The target is a DinB-like domain-containing protein from Cytophagales, possibly a single domain of it: MNENLIPKEGEYAPYYGKYIEKIIGQDISKLLLNQIEEVRRYFESKGEESSGTAYGPGKWTAKEVLNHIIDTDRVMTFRAMCFARGEKASFPGFDQDIYVANSDANQVPLMNLLEDFEMSRYALVSMMKTLPQESFTRFGNASGHEVSVRALFHIMAGHTLHHLTILKERY

The starting design is a 77-residue minibinder: MAVDLTGWTEQQFKDFAEEILRKADAGDRGGLSAEKIAQVRALYEIMKELGPTLNNAKDPADLKVFAYLQAILKDYQ

Modelled complex:
Amino acid sequence: MNENLIPKEGEYAPYYGKYIEKIIGQDISKLLLNQIEEVRRYFESKGEESSGTAYGPGKWTAKEVLNHIIDTDRVMTFRAMCFARGEKASFPGFDQDIYVANSDANQVPLMNLLEDFEMSRYALVSMMKTLPQESFTRFGNASGHEVSVRALFHIMAGHTLHHLTILKERY
Amino acid sequence: MAVDLTGWTEQQFKDFAEEILRKADAGDRGGLSAEKIAQVRALYEIMKELGPTLNNAKDPADLKVFAYLQAILKDYQ
Repeated sequence: MNENLIPKEGEYAPYYGKYIEKIIGQDISKLLLNQIEEVRRYFESKGEESSGTAYGPGKWTAKEVLNHIIDTDRVMTFRAMCFARGEKASFPGFDQDIYVANSDANQVPLMNLLEDFEMSRYALVSMMKTLPQESFTRFGNASGHEVSVRALFHIMAGHTLHHLTILKERY
Repeated sequence: MAVDLTGWTEQQFKDFAEEILRKADAGDRGGLSAEKIAQVRALYEIMKELGPTLNNAKDPADLKVFAYLQAILKDYQ
């Protein structure tokens, strides 16, 4: 276990604790890659048509959930890169409801969403291999709170786990 | 009377935080310091990105977050 990749208390807003605590102590790079297959297996077993349904009124479809996972990964990866580079600007957050509403995710072929998720995760892990070891503990500001680069890696994995759990239990 | 978050969903808190922030931006902080307003704003922005993920149940991580929120809003009017 590379302790340089394990975030400590205070490296992230308390809200993120739910995501990080679920996966702390695992090899984060391996976890991020393993989630590609876990997500693919869920959606392949569900199929294109069923992935366009929700479990209740006002809920996203499974495809919209997948799109949200991808959007979140892309934003958090960008933040991780910038903060690793010493970026001092405070980044705004995003509104997941607006992003999903404007994505038209239900009109996107499921295979295209799955491919985008896979390529995004490979790009993330590839980027992590290029980062200087000392940059993993750097902080940046997003959504009005400081967060470390290594915490962002864990937030992405924990967030995907959260949604995959809901997909398997409710959808 | 102090605000009581007992039984609230994350969505109910998100909606409440939005009103707090709207009033604060108009000059009415409801007795909260600028620091506490900033804490509410940061949490609200995170909830917009990822929420709702918390439920006010026996999950220790969720209860810890709601206790943090309760402490911030202790004096809110």

All structures and outcomes here are computed predictions, and none comes from an experiment.

The site combines an aromatic patch, the target's Tyr15, Tyr16 and Tyr19, with polar neighbours such as Arg79 and Gln96. The binder lays its second helix across this surface, with Leu43, Ile46, Met47 and Leu50 against the tyrosines. The following loop and the other two helices add contacts. Each round edits the working design, the best so far, and is judged against it.

What does E10N/P52M do? The binder's Glu10, in the first helix, rests on and hydrogen-bonds to the target's Tyr15, while loop residue Pro52 grazes the target's Tyr15 and Gln96. The result is a large predicted loss, with no reliable placement of the binder. Shortening the glutamate or freeing the loop from its proline could be responsible.

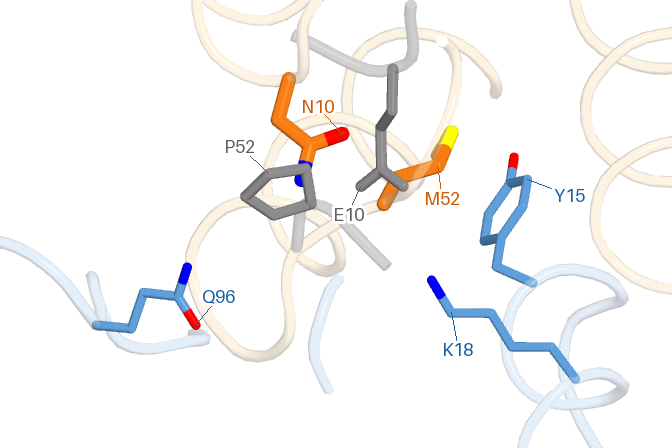
E10N/P52M near the target's Tyr15, Lys18 and Gln96, with old side chains gray, new ones orange and target residues blue. Dashes in these pictures mark polar contacts in a single prediction; the discussion ignores those that don't recur across predictions.

How does E49A/T53L fare? Glu49, in the binder's second helix, forms a salt bridge with the target's Arg79 and hydrogen-bonds to its Ser143 and Phe94 backbone. The binder's Thr53 hydrogen-bonds from the loop to the target's Tyr15 and Tyr19. The pair is expected to hurt badly. No dependable pose emerges, plausibly because neither new side chain can make those polar bonds.

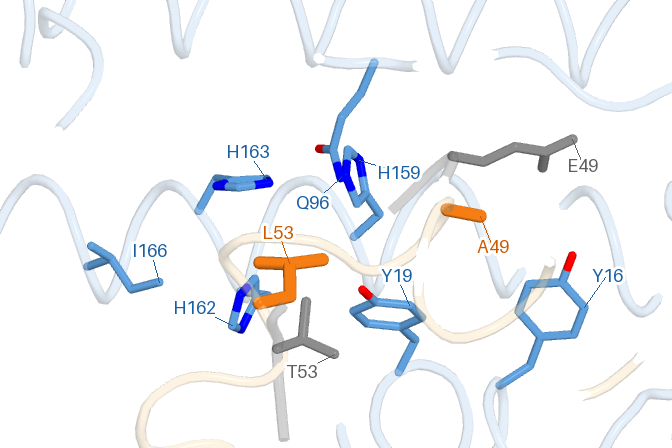
E49A/T53L laid onto the earlier pose, near target residues including Tyr19, Gln96 and His162.

What about E10D/K48D? The binder's Glu10 bonds to the target's Tyr15, and Lys48, in the second helix, lies against the target's Asp95 while its backbone bonds to Gln96. This is a large predicted loss, and the binder's position becomes uncertain. Aspartate may be too short at position 10, or repelled by Asp95 at position 48.

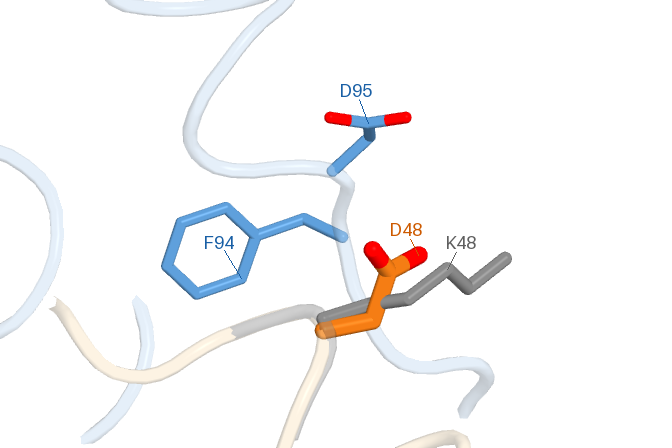
K48D beside the target's Phe94 and Asp95.

What happens with K48R alone, which replaces that same lysine beside the target's Asp95? The prediction is essentially unchanged, so the starting design stays. Arginine keeps the lysine's contacts, and the binder's Ile46 picks up the target's His145. Either long, positive side chain appears to suit this acidic neighbour.

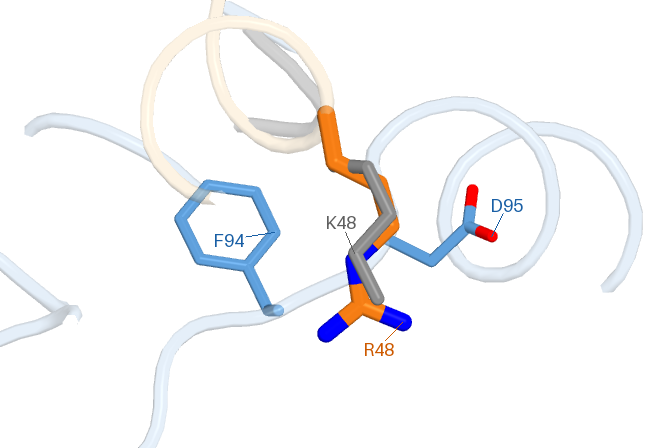
K48R beside the target's Phe94 and Asp95.

And E49V, which changes only the binder's partner for the target's Arg79? It is expected to hurt greatly, leaving no trustworthy pose. Here the effect belongs to one position. Valine cannot supply the salt bridge or side-chain hydrogen bonds, and its branched shape is a poor fit for helices, which suggests that the glutamate is an anchor.

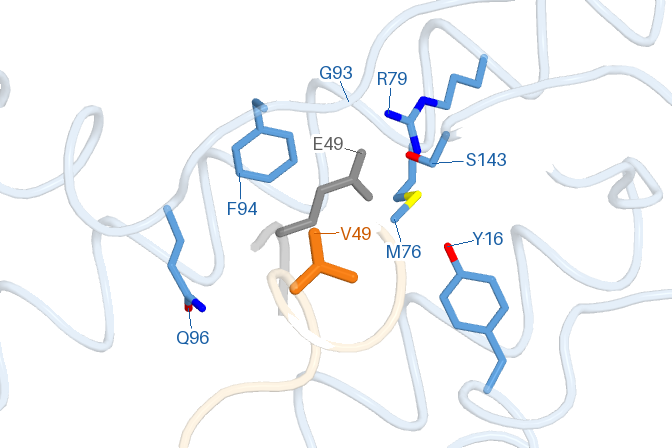
E49V laid onto the earlier pose, with target residues including Arg79, Phe94 and Ser143.

Where does K48G/E49Q lead? These adjacent binder residues meet the target's Asp95 and Arg79, respectively. Again the predicted loss is large, and the binder cannot be placed with confidence. Glutamine has glutamate's shape without its charge, but glycine may also loosen the helix, so charge alone cannot be blamed.

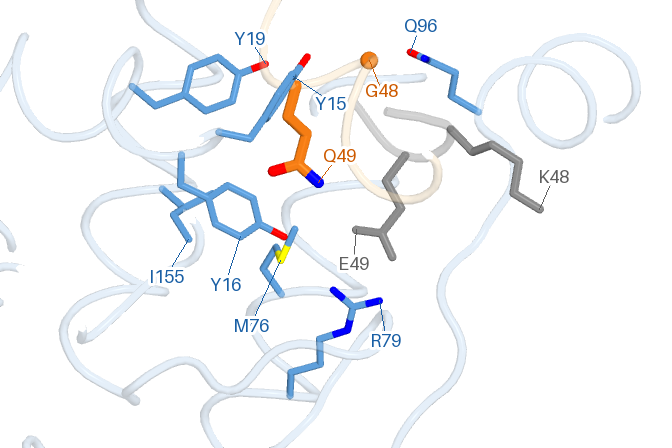
K48G/E49Q laid onto the earlier pose, with target residues including Met76, Arg79 and Gln96.

What comes of E45N/N55D? The binder's Glu45, in the second helix, leans on the target's Ser143, and loop residue Asn55 only brushes the target's Lys18. This is a predicted gain, and both edits enter the working design. The new residues touch the same partners as the old, so the contacts do not explain the improvement.

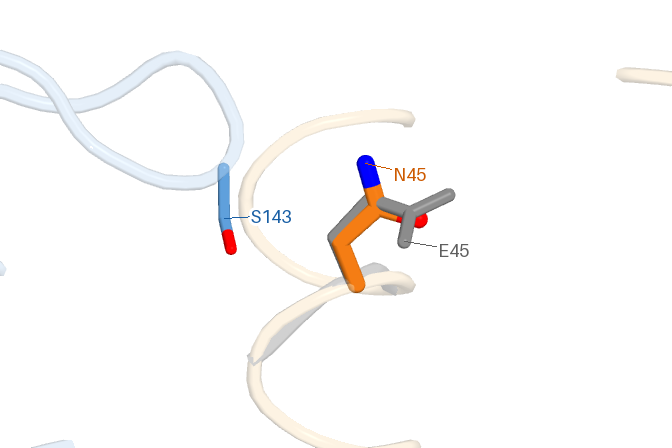
E45N beside the target's Ser143.

How does the loop respond to L54P/N56E? The binder's Leu54 sits against the target's Tyr15, while Asn56 has no lasting partner. The pair is expected to help and is carried forward.

The binder shifts. Pro54 now rests on the target's Lys59 and Trp60, with a backbone hydrogen bond to Lys59, and Glu56 bonds to the target's His162 and touches Ile166. The binder's Glu10 gains a salt bridge to the target's Lys18, though some hydrogen bonds to the target's Gln96 and Tyr15 disappear. Proline may stiffen the loop while glutamate adds reach, but their contributions cannot be separated.

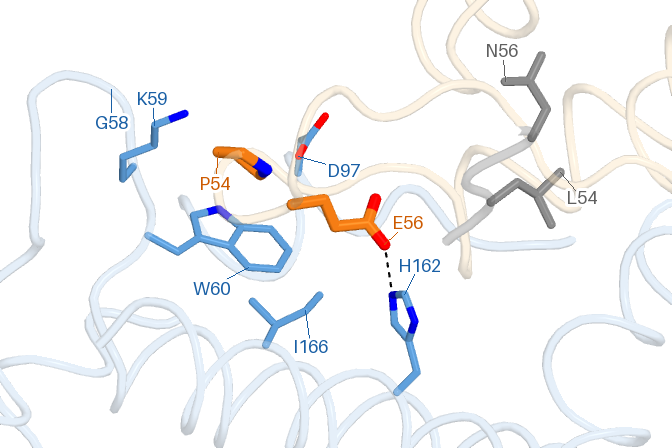
L54P/N56E with the old binder laid onto the new pose, near the target's Lys59, Trp60, His162 and Ile166.

What is the effect of E10Y/A42L? The binder's Glu10 now engages the target's Tyr15 and Lys18, and Ala42, in the second helix, nestles against the target's Gly144 and His145. A large predicted loss follows. Tyr10 merely skims the target's Gln96 and Asp97, and Leu42 keeps only His145. The missing glutamate bonds are a likely cause, though extra bulk at position 42 may contribute.

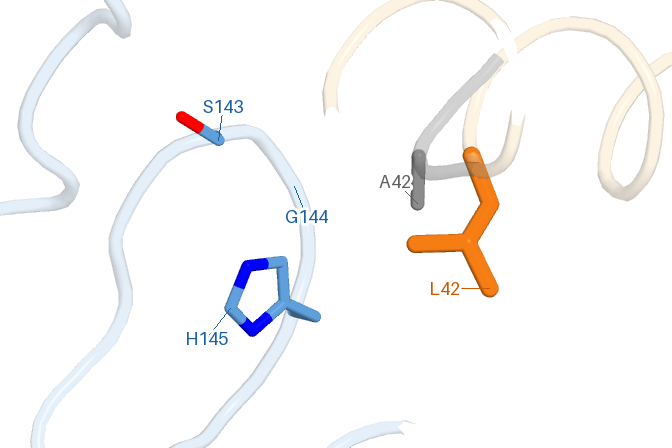
A42L beside the target's Ser143, Gly144 and His145.

How about A42V/K48Y? The binder's Ala42 touches the target's Gly144 and His145, and Lys48 meets the target's Asp95 and Gln96. These edits are expected to hurt severely. Both new residues keep those contacts, but the pose moves: the backbone of the binder's Leu50 trades the target's Tyr19 for His68, His159 and His163, and Glu10 loses its salt bridge. Added bulk or lost charge may reseat the helix less favorably.

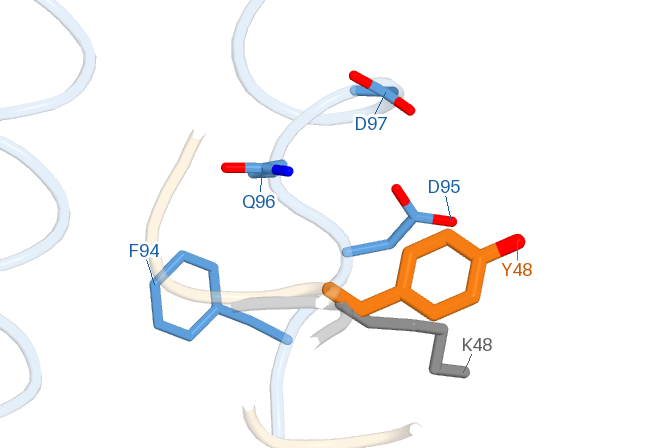
K48Y near the target's Phe94, Asp95, Gln96 and Asp97.

What does R22E change? Arg22, in the binder's first helix, makes no consistent contact with the target. The predicted loss is large. Glu22 makes none either, yet the binder's Leu50 leaves the target's Thr72 and Met76 for Tyr15. Reversing the charge may act indirectly, through the binder's fold or overall electrostatics.

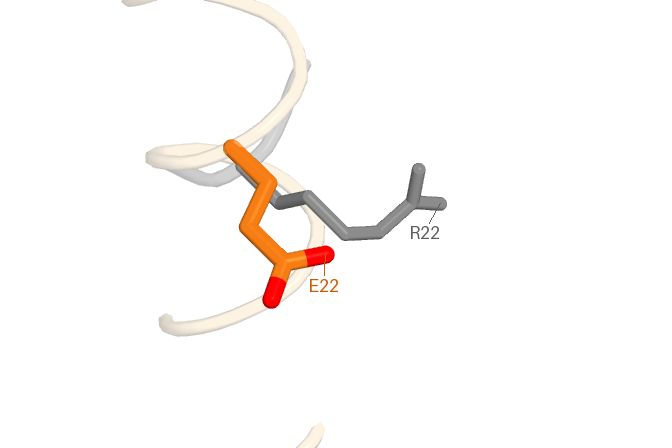
R22E, with no target residue close enough to draw.

What follows from P52Q/E56N? In the binder's loop, the Pro52 backbone bonds to the target's Gln96, and Glu56 engages the target's His162 and Ile166. The combination is expected to hurt. Gln52 only grazes His162 and Ile166, Asn56 has no stable partner, and the binder's Pro54 lets go of the target's Lys59. A looser loop or a shorter reach could explain it.

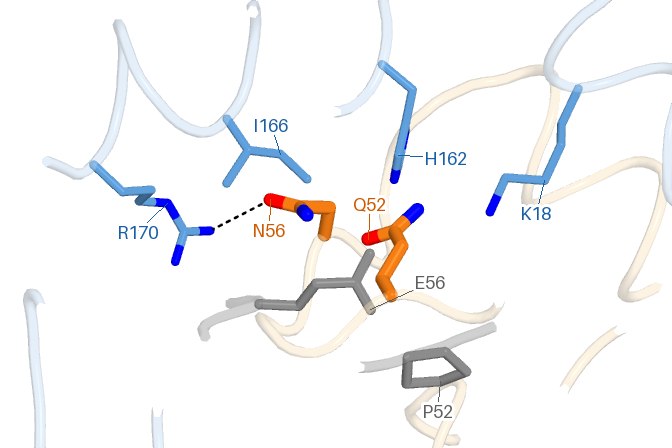
P52Q/E56N with the old binder laid onto the new pose, near the target's Lys18, His162, Ile166 and Arg170.

How does K14A compare? Lys14, in the binder's first helix, makes only glancing contact with the target's Gln96 and Asp97. The edit brings a predicted loss. Alanine holds neither, and the binder's Asp55 loses a backbone bond to the target's Tyr55. The lysine may offer a useful attraction to Asp97 even without close contact.

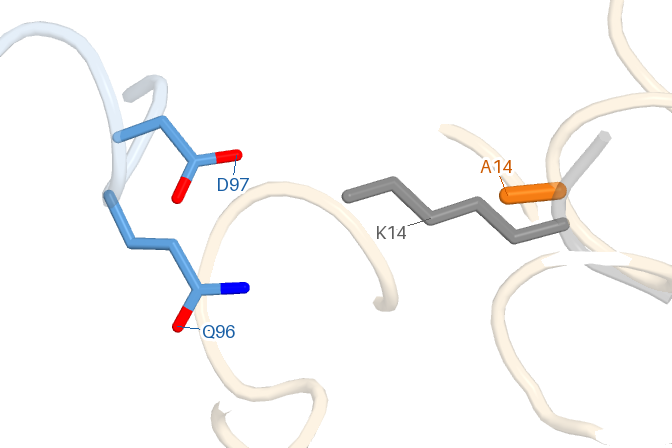
K14A near the target's Gln96 and Asp97.

And what of K58D? Lys58 sits in the binder's loop without a regular target partner. The edit is expected to help and joins the working design. Asp58 has no partner either, but the binder's Lys14 gains a salt bridge to the target's Asp97, and Asp55 now bonds to the target's Tyr55 through its side chain instead of its backbone. Some loop packing is lost. The benefit seems indirect, perhaps because a more negative loop suits the target's Lys59 and Arg170.

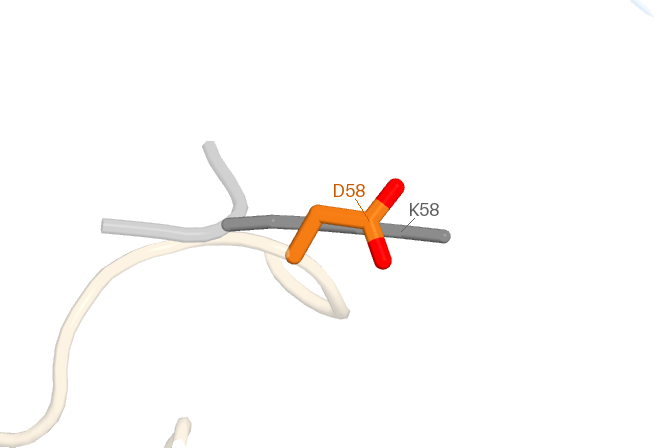
K58D, with no target residue close enough to draw.

What happens with E10Q/P52I? The binder's Glu10 holds the target's Tyr15 and Lys18, and the Pro52 backbone bonds to the target's Gln96. The answer is a predicted loss. Ile52 keeps the backbone bond, but Gln10 scarcely reaches either former partner. Losing the charge is a plausible cause, although losing the proline may matter too.

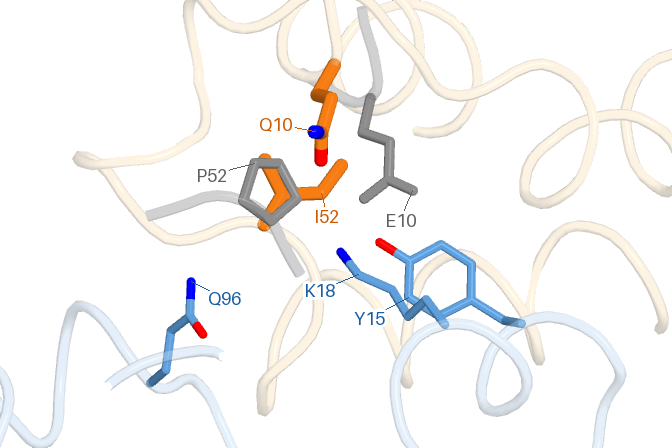
E10Q/P52I near the target's Tyr15, Lys18 and Gln96.

The best design overall carries E45N/L54P/N55D/N56E/K58D, a large predicted gain over the start with a confidently modelled interface: MAVDLTGWTEQQFKDFAEEILRKADAGDRGGLSAEKIAQVRALYNIMKELGPTPDEADDPADLKVFAYLQAILKDYQ

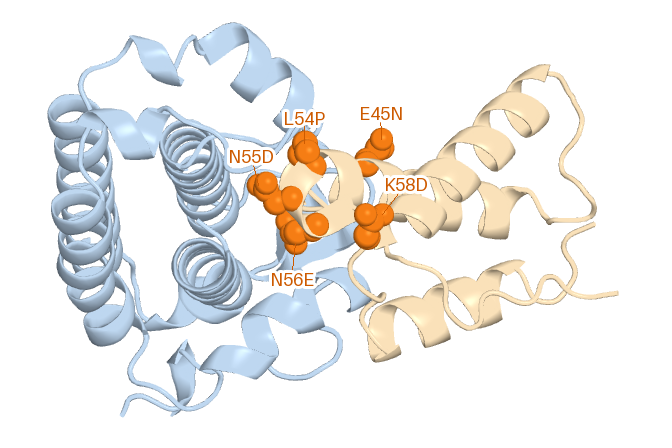
The final complex, with the target pale blue, the binder pale orange and side chains that differ from the start as orange spheres.

The predictions favor a binder that covers the target's tyrosines with hydrophobic side chains at positions 43, 46, 47 and 50, and offers Glu49 to the target's Arg79. Around this core they favor lysine or arginine at 48 and lysine at 14, facing the target's Asp95 and Asp97. Glutamate at 10, alanine at 42 and proline at 52 also look worth keeping, though they are only ever changed in paired edits.

In the binder's loop, the predictions favor rigidity and negative charge: Pro54 against the target's Trp60, Asp55 toward its Tyr55 and Tyr171, Glu56 toward its His162, and aspartate at 58. That preference for acid is local, since glutamate in place of the binder's Arg22 is expected to hurt badly. The predictions also argue against replacing Glu49 with an uncharged residue, trimming Lys14 and, more tentatively, enlarging Ala42 or removing the positive charge at 48.